Interviewer: The target is the SprT-like domain-containing protein from Thermodesulfobacteriales.

Target sequence: MLPCPHILAETSALAEELVFEHYGLSSRLLRSLQYEARFLREGWPFPEEALAVLVRGQRPRGPEPYCIFFPYGRPLPCSRAFLPALMLYIFTHELVHMVRFVRYEVPYHLRMEKREEEEIRVHAKAREILSPLAHWPGLAETLERFDRIYLRKRS

Starting minibinder: GEDHVSFLIKNEEYGVEVIIVVAPNEEEGLLTATVTILPERPLSEEEKERLKKEYKEWVKKEFPGYPLKIIVRFVGDEGDVDVEVVNN

In silico complex, binder last:
Amino acid sequence: MLPCPHILAETSALAEELVFEHYGLSSRLLRSLQYEARFLREGWPFPEEALAVLVRGQRPRGPEPYCIFFPYGRPLPCSRAFLPALMLYIFTHELVHMVRFVRYEVPYHLRMEKREEEEIRVHAKAREILSPLAHWPGLAETLERFDRIYLRKRS
Amino acid sequence: GEDHVSFLIKNEEYGVEVIIVVAPNEEEGLLTATVTILPERPLSEEEKERLKKEYKEWVKKEFPGYPLKIIVRFVGDEGDVDVEVVNN
């Protein structure tokens, strides 16, 4: 199901509210935090299976900007009814990554053998943040889907 | 996803953004670095050659001691792709 700018805007705004409130980010940090979400129109350079990728930008001075890239014109693997839930999860997951980098809880260039542990941790946090919304159409199913992806790797 | 590192560089001199994705290629026994250049404006052939050279050097400097396959490509100009294999 192809995402559209309207769903992107609504789900990103909700994910921001949930993640930033959960972490209790200060007004100063929020004002300095710069990120955007973009469709990358051509030549997806990231792994083909990635639904979105968070990338830290380089800046000579000041806080590094971040970008969440989505593939342009690539359908997400969900029905129309579940698209808002999937987008909400994707944003929440990527924003948790960003917050952990910004707070120096994990290095951006995390070693490969420790990346799996970080993905599991980020998924668990996203699940915690989104659990009050489990009544939303498709969200419980979406969380269970990603449970199978991330928690399978622990066994 | 999990077996790559990505970089986003804004190059104001040329009006481009550069996405660099570095991932292991176990079949070839090297790191593959894909440099994707996103111009905000059309680039001359001279500008393209300078950017290819600059970001190949960037990858070599960032990943010393790795055998590398460096791919440089331009969004909007699919025919202008540069591939270099180097024992860095």

Designer: All structures and outcomes here are computational predictions, not measurements.

Interviewer: What does the binder mutation I19->E do to complex formation?

Designer: It is predicted to be strongly disfavoured. I19, on strand 2, rests against the target's P45, F46 and F69. With glutamate, the binder cannot be placed reliably, probably because burying a charge in that hydrophobic patch is costly. The starting design remains the current lead.

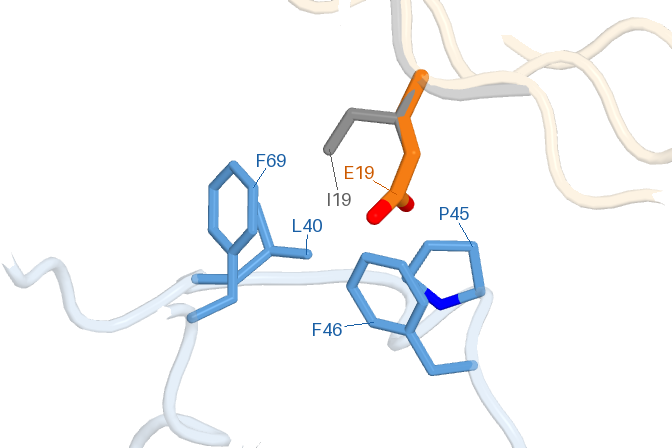
I19->E overlaid on the earlier pose, with the old side chain gray, the new one orange, and target L40, P45, F46 and F69 blue. The close-ups each come from a single predicted structure, whose polar contacts are dashed; the text follows the consensus of the predictions, so the two can differ.

Interviewer: Is the L38->F candidate a poorer binder than the current lead?

Designer: No, it is predicted to bind better. On strand 3, leucine only grazes target L40, whereas phenylalanine settles against L40 and G43. The larger ring seems to bridge a gap, and this becomes the current lead.

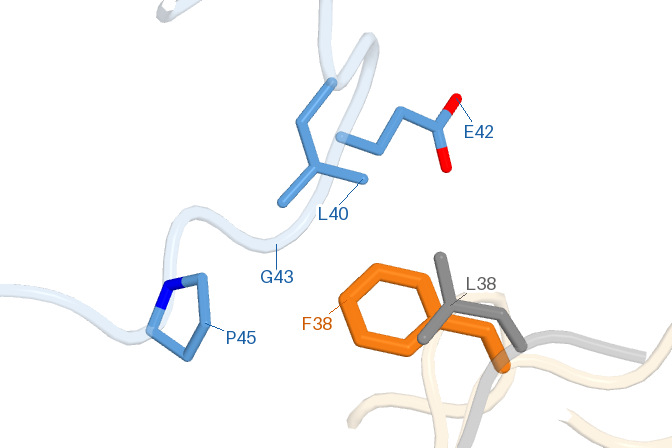
L38->F beside target L40, E42, G43 and P45.

Interviewer: Should I expect W58->E to leave binding intact, or change it?

Designer: Expect a change for the worse, so W58 stays. Either residue on binder helix 1 only brushes target Q58, which explains little. Binder S6 does lose contact with target F46, so the tryptophan may support the interface indirectly.

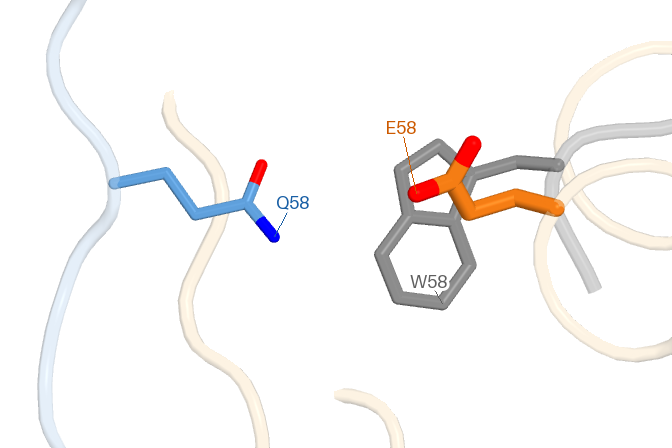
Binder mutation W58->E with target Q58.

Interviewer: Can I order F7->Q without worrying about losing binding?

Designer: Binding is predicted to hold steady. This strand 1 position trades contact with target H109 for contact with Q58 and a hydrogen bond to the R56 backbone. The binder's N-terminal loop also gains and loses contacts. The exchanges may cancel out, and the current lead keeps F7.

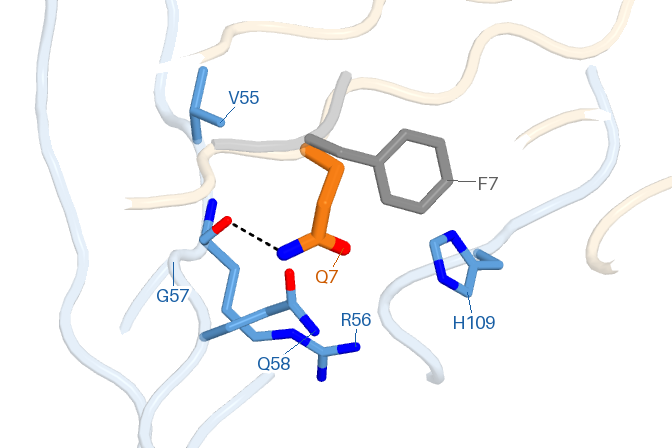
F7->Q with target R56, Q58 and H109.

Interviewer: What is the prediction for R73->I?

Designer: Complex formation is predicted to be disfavoured. R73, on strand 4, hydrogen-bonds to the backbone of target G43. Isoleucine's shorter side chain has no donor and finds no lasting contact, which likely explains the drop. R73 stays.

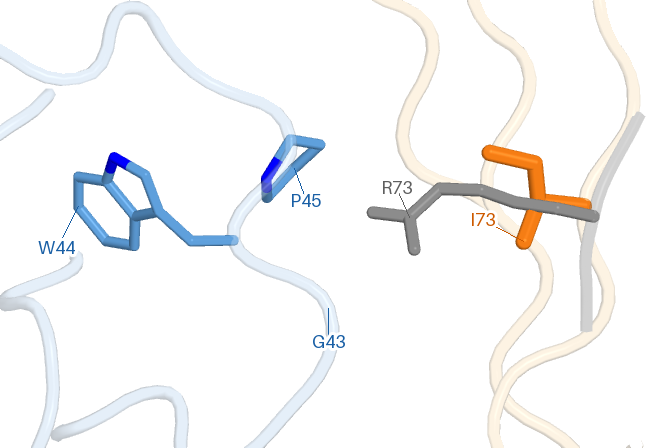
R73->I near target G43, W44 and P45.

Interviewer: Does S6->W make a poorer binder than the current lead?

Designer: Yes, a far poorer one in the prediction. S6, on strand 1, touches target F46 and V55, and its backbone hydrogen-bonds to Y108. Tryptophan keeps all that and adds target V53. Elsewhere, binder V5 gains target H109 while binder P24 loses target M112. The contacts don't explain so large a drop, though the bulky ring may crowd the site. Serine stays.

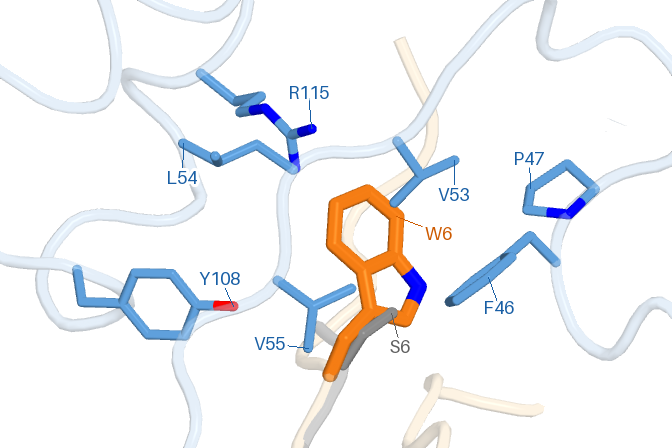
S6->W among target F46, V53, V55 and Y108.

Interviewer: Would E2->N change binding or leave it intact?

Designer: It is expected to leave it intact. E2, in the N-terminal loop, only skims target E49, and asparagine has no stable partner, so little seems at stake. The mutation isn't carried forward.

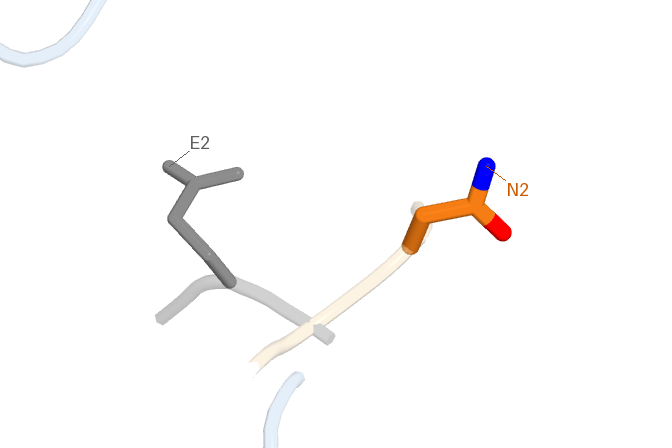
E2->N, with the old binder overlaid on the new pose and no target residue close enough to draw.

Interviewer: Can I make F38->A without losing binding?

Designer: No, predicted binding drops sharply, so F38 stays. Alanine gives up the contacts with target L40 and G43, and binder R73 loses its hydrogen bond to G43. Binder I19 picks up L40, apparently without compensating. The progression from alanine through leucine to phenylalanine suggests this site rewards hydrophobic reach.

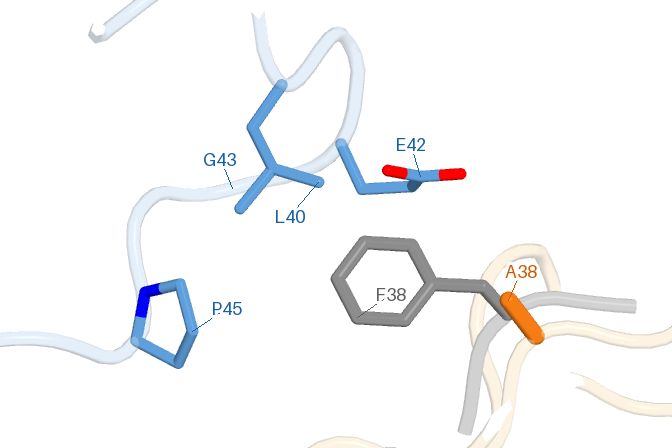
F38->A beside target L40, E42, G43 and P45.

Interviewer: How does V21->I affect complex formation?

Designer: It is predicted to be disfavoured. Both side chains sit on strand 2 against target P45 and F46, but with isoleucine, binder S6 loses F46. The extra carbon on a stiff, beta-branched side chain may disturb the neighbouring fit. V21 stays.

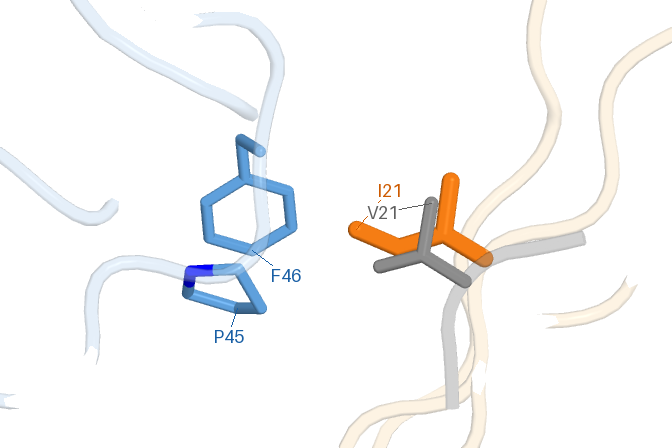
V21->I with target P45 and F46.

Interviewer: Is the F7->Y candidate a poorer binder than the current lead?

Designer: No, it is modelled as a better one and takes over as the current lead. The ring's contact shifts from target H109 to Y108. Binder D3 and H4 gain hydrogen bonds to the backbones of target R115 and R111, respectively, and binder L31 meets target M112. The added hydroxyl shows no hydrogen bond to the target, so the benefit may come from reseating the nearby loop.

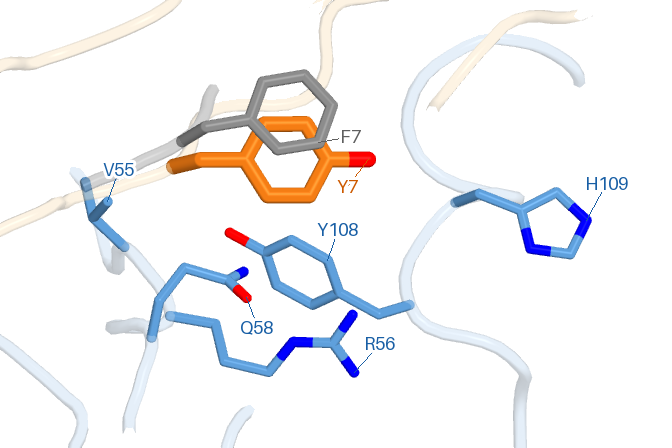
F7->Y with target R56, Q58, Y108 and H109.

Interviewer: Should I expect H4->Y to preserve binding or alter it?

Designer: Expect it to improve. Tyrosine keeps this loop position's contact with target P47 and its backbone hydrogen bonds to R111 and R115. It also lies against V53 and R115 and adds a side-chain hydrogen bond to R115. A larger ring with a polar tip seems to suit this partly greasy, partly charged site. This is now the current lead.

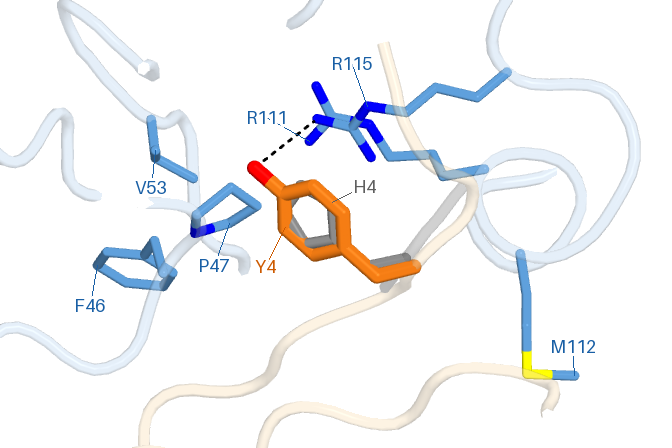
H4->Y among target P47, V53, R111 and R115.

Interviewer: Could I order D3->P and count on keeping binding?

Designer: No, binding is predicted to fall. In the loop, D3 touches target M112 and E113 and hydrogen-bonds to the R115 backbone. Proline merely grazes L110 and R111. Despite some new contacts nearby, binder Y4 loses target P47, V53 and its backbone bond with R111. Proline's rigid ring cannot replace aspartate's hydrogen bond and probably reshapes the loop. D3 stays.

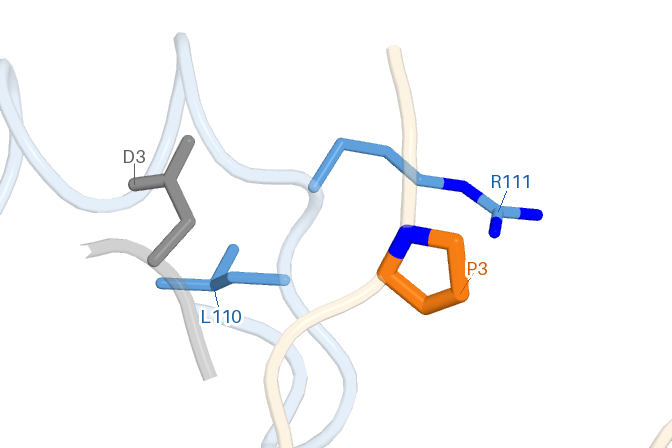
D3->P near target L110 and R111, with the old binder overlaid on the new pose.

Interviewer: What do you predict for Y4->F?

Designer: Complex formation is computed to be less favourable. Phenylalanine still touches target P47, V53 and R115, but the side-chain hydrogen bond to R115 and the backbone bond with R111 disappear. Binder D3 also loses its hold on target E113 and R115, and binder V22 leaves target M112. The hydroxyl appears to help organise the loop, so Y4 stays.

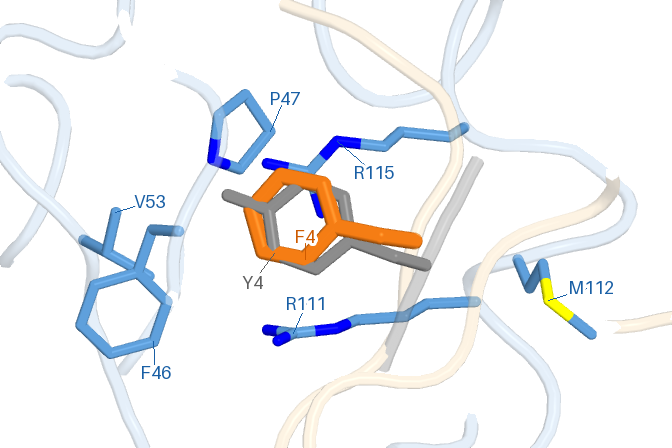
Y4->F among target P47, V53, R111 and R115.

Interviewer: Is T36->S poorer than the current lead?

Designer: No, predicted binding is about equivalent. On strand 3, threonine lightly brushes target G43 and P45, and serine only P45. The methyl group seems to contribute little, and the current lead is unchanged.

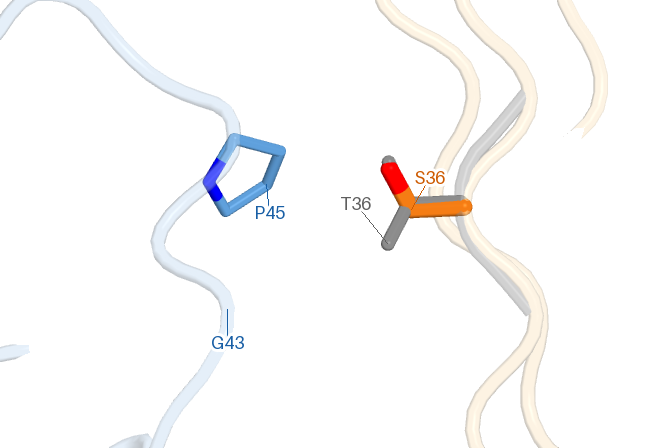
T36->S near target G43 and P45.

Interviewer: Does V21->M leave binding intact, or change it?

Designer: It is predicted to leave it intact. Methionine keeps target F46 but loses P45. Its flexible, unbranched chain may adapt where isoleucine cannot, suggesting that shape matters more than size here. V21 is retained.

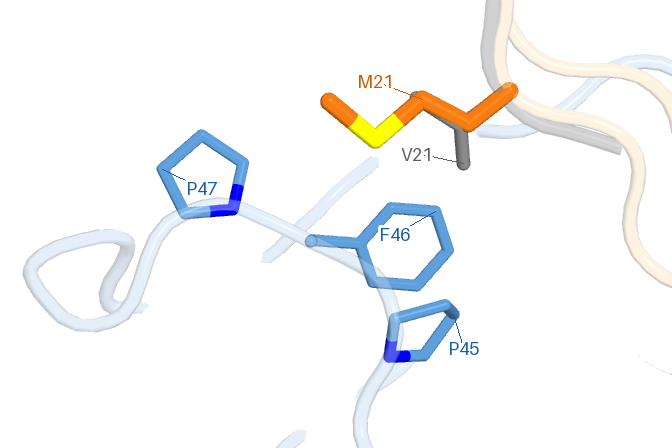
V21->M with target P45, F46 and P47.

Interviewer: Which design comes out best overall?

Designer: The one combining L38->F, F7->Y and H4->Y. It is predicted to bind far better than the start, with a confidently modelled interface.

Its sequence: GEDYVSYLIKNEEYGVEVIIVVAPNEEEGLLTATVTIFPERPLSEEEKERLKKEYKEWVKKEFPGYPLKIIVRFVGDEGDVDVEVVNN

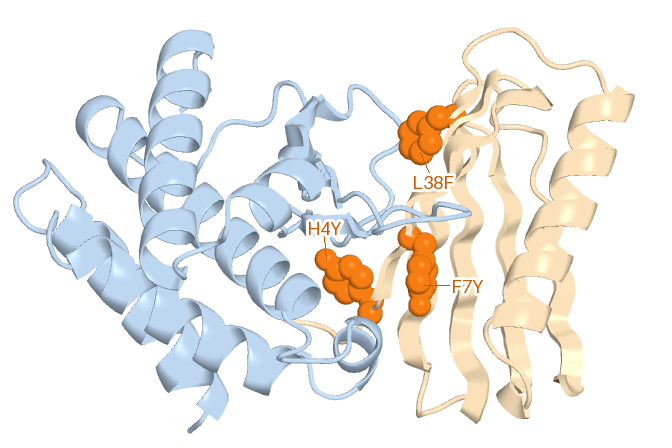
The final complex, with the target pale blue, the binder pale orange and the mutated side chains Y4, Y7 and F38 as orange spheres.

Interviewer: What does this target want from a binder?

Designer: The predictions favour hydrophobic side chains along the target's L40 to F46 stretch: a large ring at binder position 38, isoleucine at 19, and valine or methionine at 21, with R73 hydrogen-bonding to the target's G43 backbone. Around target Y108 to R115, they favour aspartate at binder position 3, tyrosines at 4 and 7, and a small serine at 6. Binder L8's backbone pairing with target R56 and Q58, and binder E17's salt bridge to target R38, also belong to the modelled interface, though no mutation tests them.

On the binder, the predictions argue against glutamate at 19 or 58, alanine at 38, tryptophan at 6, proline at 3, isoleucine at 21 or 73, and removing the hydroxyl at 4.